A shallow protein surface poses a chemical problem: a binder must cover small nonpolar side chains without stranding the polar groups among them. The site on this target, a DUF3253 domain-containing protein from Actinomycetota, mixed valine, proline and alanine with glutamate, histidine and glycine-rich loop backbone. The binder was a 125-residue nanobody, numbered sequentially rather than by an antibody scheme. All structures and changes in binding described here were computed, not measured.

Target: MQPVDTALEVAILELLAGRARDASICPSEAARHVGGETWRALMEPARMAARRLVERGEVQITQAGRVVDPSRAKGPIRVRRSRR

Starting nanobody: QVQLQESGGGLVQAGGSLRLSCAASGGTSGILFIGWFRQAPGKEREFVAASLPSTGFTYYADSVRGRFTISRDNAKNTVYLEMNSLKPEDTAVYYCAALVLTSSGSGGPSFEDFWGQGTQVTVSS

Each step made one replacement in the running best, initially the starting nanobody.

## Step 1: L101I

The binder's L101, in CDR3, rested against the target's T38. L101I was judged likely to be neutral for binding. Isoleucine kept that contact, suggesting that either branching pattern suited this loop residue. Leucine stayed.

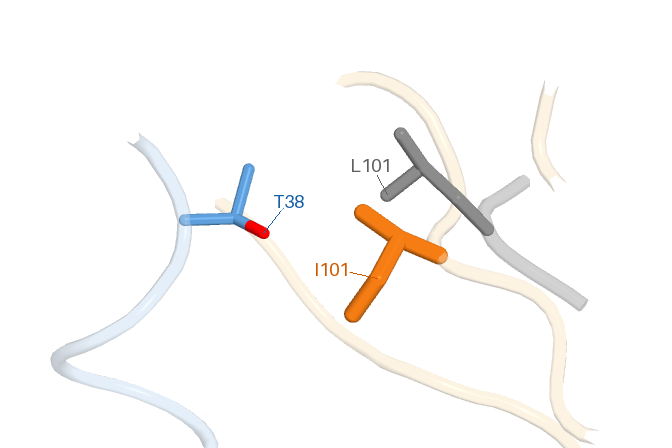
L101I beside target T38, with the old side chain gray, the new one orange and target residues blue. Here and below, any dashes link polar atoms that lie close in one sampled model; the text counts only contacts that most of the models share.

## Step 2: F111I

Also in CDR3, F111 covered the target's T38, A41 and L42. Following F111I, predicted affinity was maintained. Isoleucine exchanged those partners for the target's G35, so the ring appeared dispensable, but the replacement was not kept.

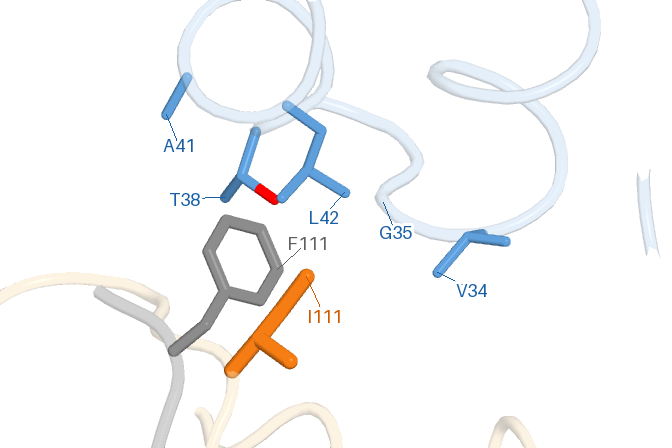
F111I with target V34, G35, T38, A41 and L42.

## Step 3: T55H

In CDR2, T55 touched and hydrogen-bonded to the target's E14. Applied to this binder, T55H was predicted to be neutral. Histidine lay against the target's H33 instead, implying that the hydrogen bond was either minor or compensated. Threonine remained.

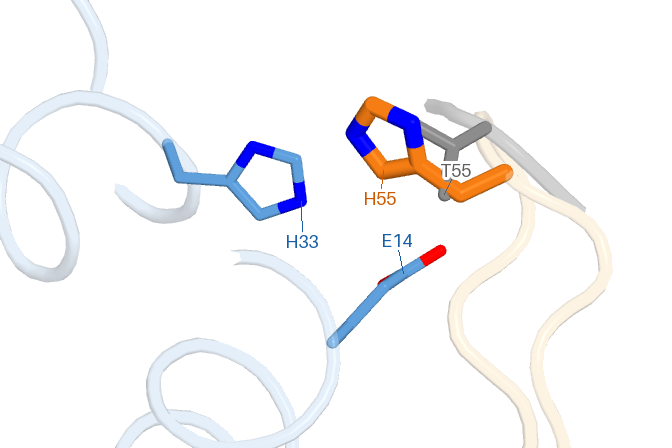
T55H with target E14 and H33.

## Step 4: F33S

The CDR1 residue F33 lay across P3, T6 and A7 of the target's first helix. The F33S variant was expected to bind far more weakly than the running best, and was dropped. No reliable bound arrangement emerged. Small, polar serine probably could not replace the broad nonpolar face of the ring.

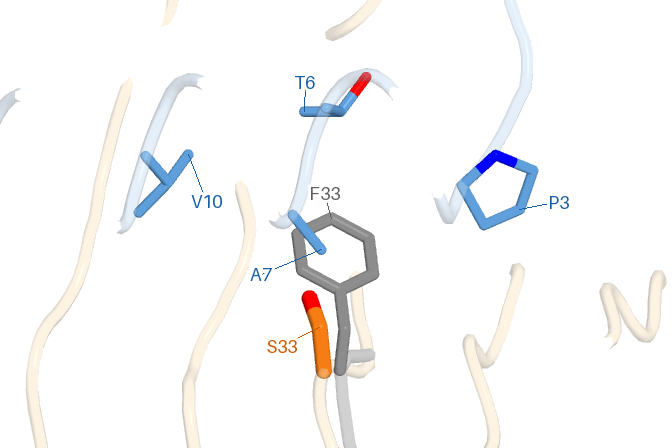
F33S, laid onto the earlier design's pose, with target P3, T6, A7 and V10.

## Step 5: F111Y

This replacement added a hydroxyl to the binder's ring at target T38, A41 and L42. F111Y was likely neutral relative to the running best. Tyrosine kept A41 and L42, left T38 and reached the target's V4 and P45. A largely nonpolar side chain apparently had several comparable ways to sit here. Phenylalanine stayed.

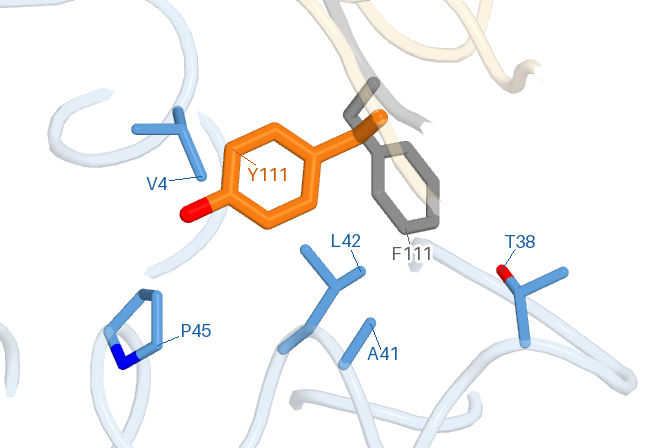
F111Y with target V4, T38, A41, L42 and P45.

## Step 6: F33V

Valine replaced the binder's ring over target P3, T6 and A7. Computed affinity following F33V decreased sharply, and the variant was discarded. Again the complex could not be placed with confidence. Since valine is hydrophobic, the position probably needed size or flatness as well as nonpolar character.

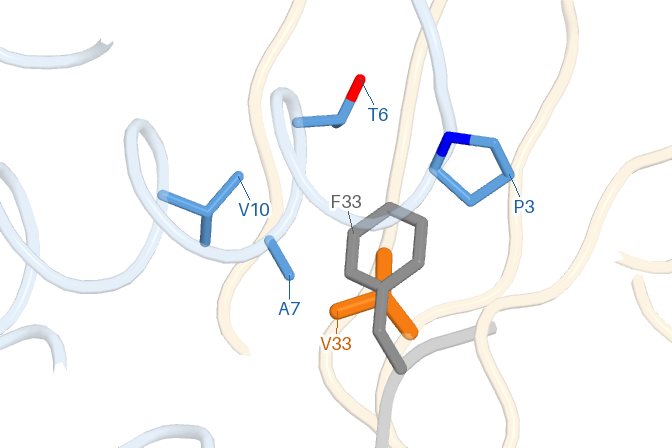
F33V with target P3, T6, A7 and V10.

## Step 7: S54R

In CDR2, S54 only grazed the target's H33. S54R was predicted to be beneficial and became the running best. Arginine reached the target's G35 and G36, while the binder's T55 now met H33 and its D113 pressed against V4. The long side chain probably helped by spanning the gap to the end of a helix, where exposed carbonyls suit a positive charge.

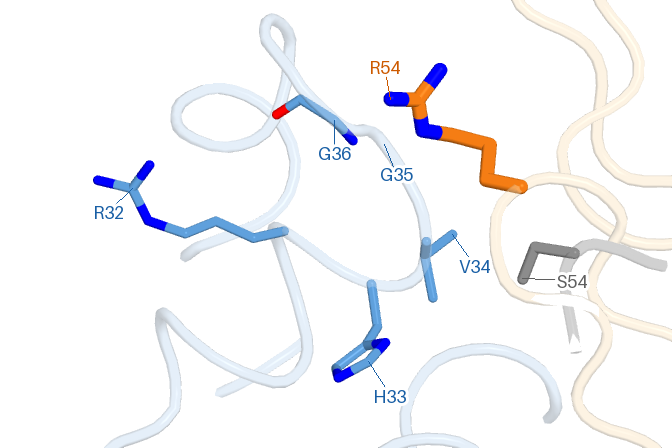
S54R with target R32 through G36.

## Step 8: F111Q

In the new running best, F111 contacted the target's A41 and L42. The F111Q variant was expected to bind more weakly and was set aside. Glutamine touched L42 and hydrogen-bonded to the target's T38. However, the binder's D113 lost its contact and backbone hydrogen bond with target V4, and W115 lost a hydrogen bond to target Q2. A polar amide may have suited this nonpolar patch poorly, unsettling its neighbors.

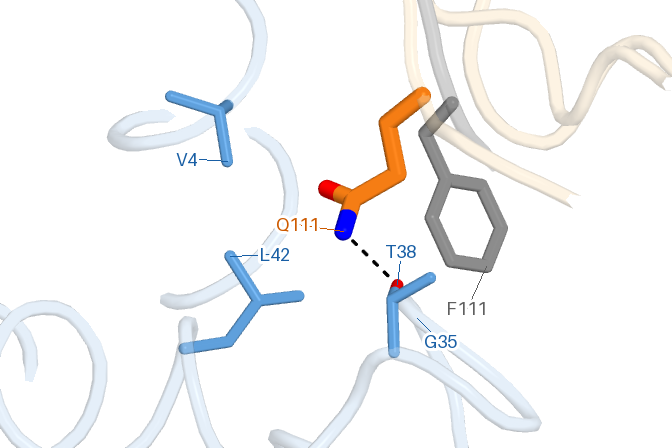
F111Q, with the old binder laid onto the new pose, beside target V4, G35, T38 and L42.

## Step 9: T55S

The binder's T55 now leaned on the target's H33. T55S was likely neutral for binding. Serine preserved the contact, so the methyl group seemed to add little, consistent with the tolerance for histidine. Threonine was retained.

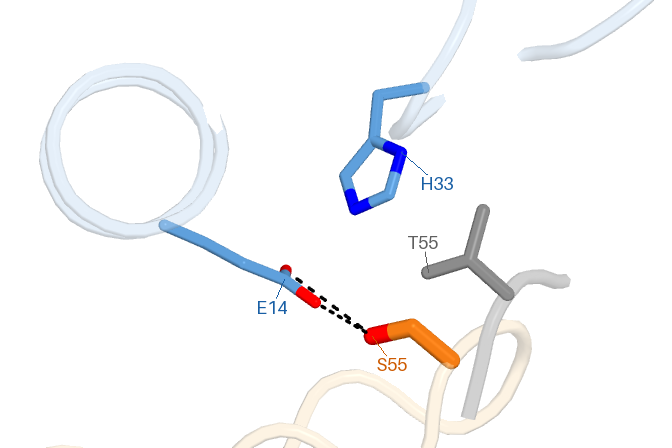
T55S with target E14 and H33.

## Step 10: A97V

At the base of CDR3, A97 just brushed the target's P3. Following A97V, predicted affinity decreased, so alanine stayed. Valine made fuller contact with P3, but the D113 and W115 interactions lost in step 8 disappeared again. The added bulk may have nudged the target's N-terminal segment out of position.

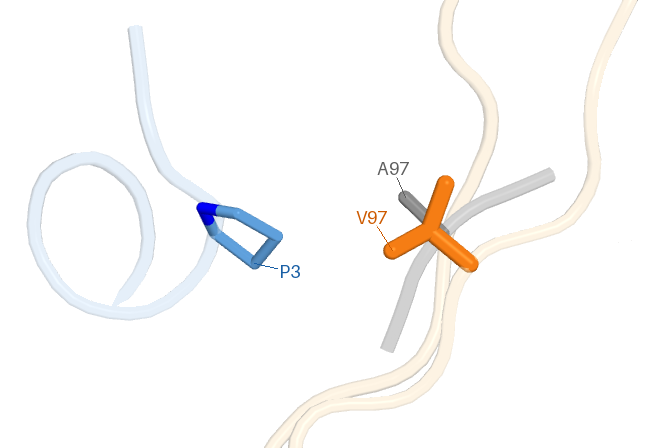
A97V beside target P3.

## Step 11: L99W

The CDR3 residue L99 sat against the target's V4. Applied to the running best, L99W was predicted to be detrimental and was not adopted. Tryptophan spread over target P3, V4, A7, V34 and L42, yet the same D113 and W115 interactions vanished. A large ring probably crowded this space, so broader contact did not mean a better fit.

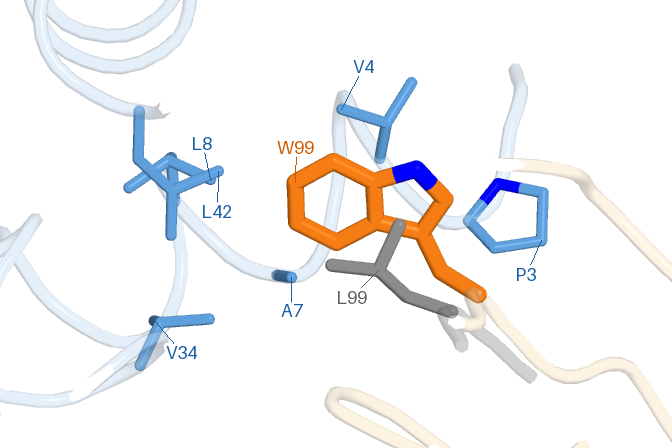
L99W with target P3, V4, A7, L8, V34 and L42.

## Step 12: D113I

In CDR3, D113 touched the target's P3 and V4 and hydrogen-bonded to the V4 backbone. The D113I variant was expected to bind much more weakly and was rejected. It gave no trustworthy model of the complex. Backbone NH groups at the start of a helix need partners, which an isoleucine side chain cannot supply, a plausible reason for the loss.

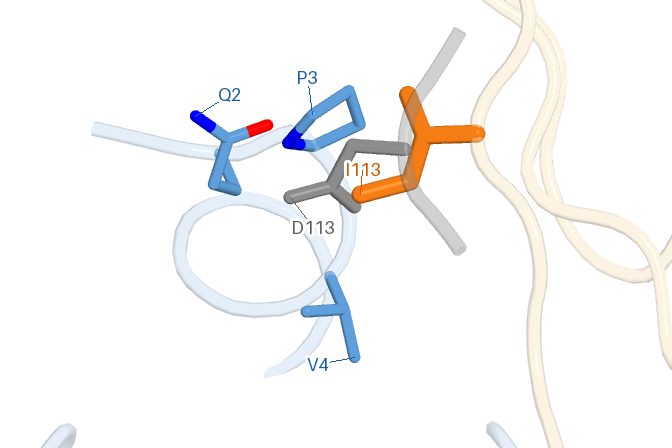
D113I with target Q2, P3 and V4.

## Step 13: F33V

F33V was tried in the binder carrying R54, where F33 still covered target P3, T6 and A7. It was likely to be strongly detrimental here too, and phenylalanine stayed. Valine reached only A7, and the D113 and W115 interactions with target V4 and Q2 were lost. The ring seemed to help seat the whole start of the helix.

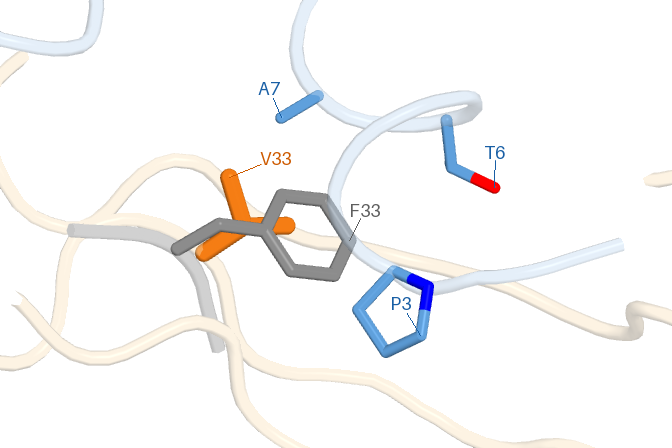
F33V with target P3, T6 and A7.

## Step 14: D113N

Asparagine replaced the binder's aspartate, which touched target P3 and V4 and bonded to the V4 backbone. Computed affinity following D113N increased, making this the running best. N113 kept those interactions and added target Q2. The binder's A97 settled against P3, while its P109 left T38. Taken with D113I, this suggested that hydrogen bonding mattered and negative charge did not help, perhaps because an amide is less costly to bury.

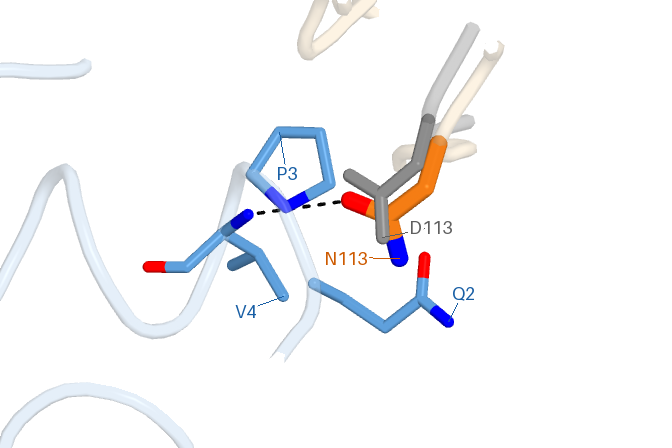
D113N with target Q2, P3 and V4.

## Step 15: L52I

In CDR2, L52 by now rested on the target's V34. L52I was predicted to be beneficial and was carried forward. Isoleucine touched the same residue, so the contacts did not explain the gain.

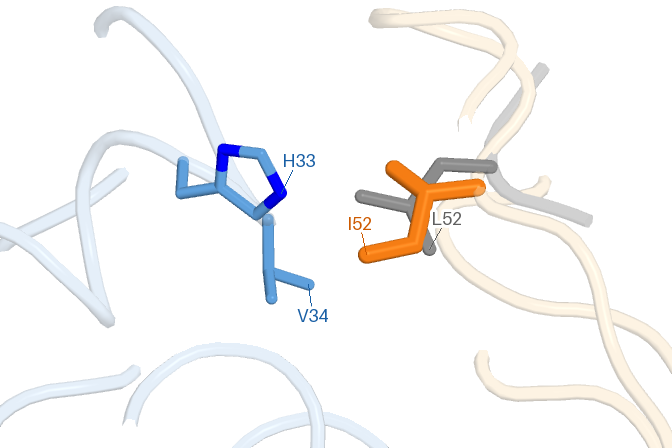
L52I with target H33 and V34.

## Step 16: Y59F

The CDR2 residue Y59 lay against the target's V10 and E14 and hydrogen-bonded to its H33. The Y59F variant was expected to bind on par with the running best. Phenylalanine kept V10 and E14 without the hydrogen bond, and the binder's F57 gained contact with E14. The ring probably mattered more than the hydroxyl. Tyrosine remained.

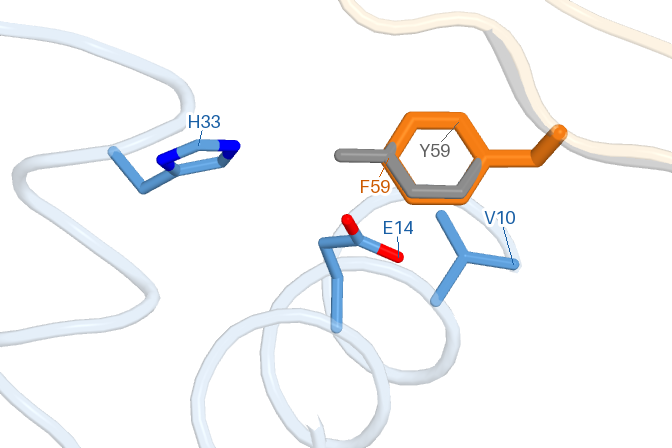
Y59F with target V10, E14 and H33.

## Step 17: F111P

The binder's F111 now touched target V4, L42 and P45. F111P was likely beneficial and became the running best. Proline retained only L42, but other binder residues adjusted: L32 reached target L42, I52 met H33, and F33 traded P3 for V10. Proline may have stiffened CDR3 and allowed closer seating while staying nonpolar. Smaller size alone seemed insufficient, as isoleucine had brought no predicted gain in an earlier background.

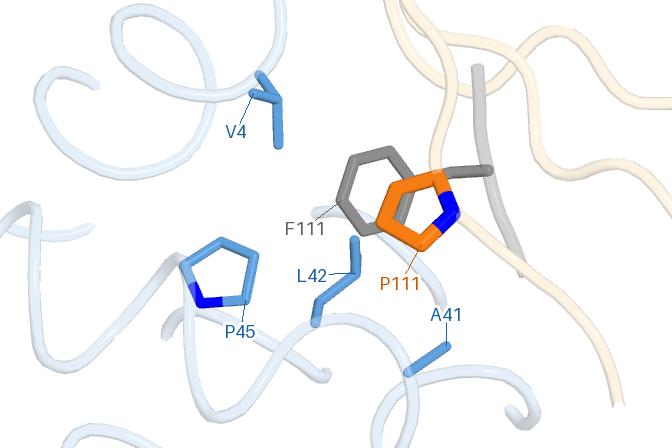
F111P with target V4, A41, L42 and P45.

## Step 18: L99Y

The binder's L99 still contacted the target's V4. Following L99Y, predicted affinity fell steeply, and leucine stayed. Tyrosine touched target V4 and V34, but the binder's L32 lost G35 and L42, and F33 shifted from V10 back to P3. As with tryptophan, an aromatic ring probably displaced neighboring contacts.

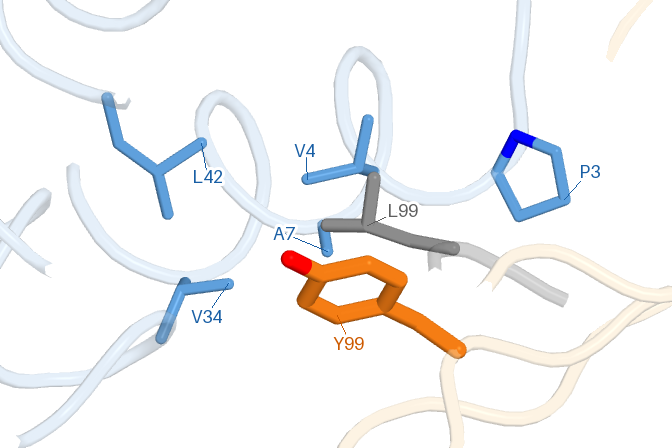
L99Y with target P3, V4, A7, V34 and L42.

## What the predictions favored

The best design overall carried L52I+S54R+F111P+D113N. It had a confidently modelled interface and was predicted to bind far better than the starting nanobody.

Final nanobody: QVQLQESGGGLVQAGGSLRLSCAASGGTSGILFIGWFRQAPGKEREFVAASIPRTGFTYYADSVRGRFTISRDNAKNTVYLEMNSLKPEDTAVYYCAALVLTSSGSGGPSPENFWGQGTQVTVSS

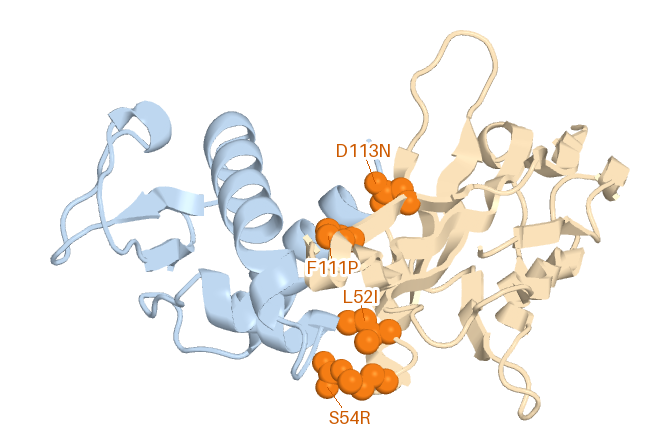
The final complex, with the target pale blue, the binder pale orange and side chains that differ from the start as orange spheres.

Along the target's first helix, the predictions favored a broad aromatic side chain at binder position 33, covering T6, A7 and V10, with the framework's F37 and F47 alongside. At the helix's start they favored a neutral amide at 113, bonded to the target's V4 backbone, with the binder's W115 bonded to Q2. Nearby, alanine at 97 and leucine at 99 were preferred to bulkier residues.

Around the target's R32 to G36, they favored isoleucine at 52 and arginine at 54, which in the final model hydrogen-bonded to the backbone of R32 and H33. Beside the target's L42, proline was preferred at 111. Binder positions 55, 59 and 101 tolerated the replacements tried.

The predictions argued against shrinking 33, removing hydrogen bonding at 113, placing glutamine at 111 and enlarging 97 or 99. New local contacts were a poor trade when they cost the binder its hold elsewhere, especially on the target's N-terminal segment.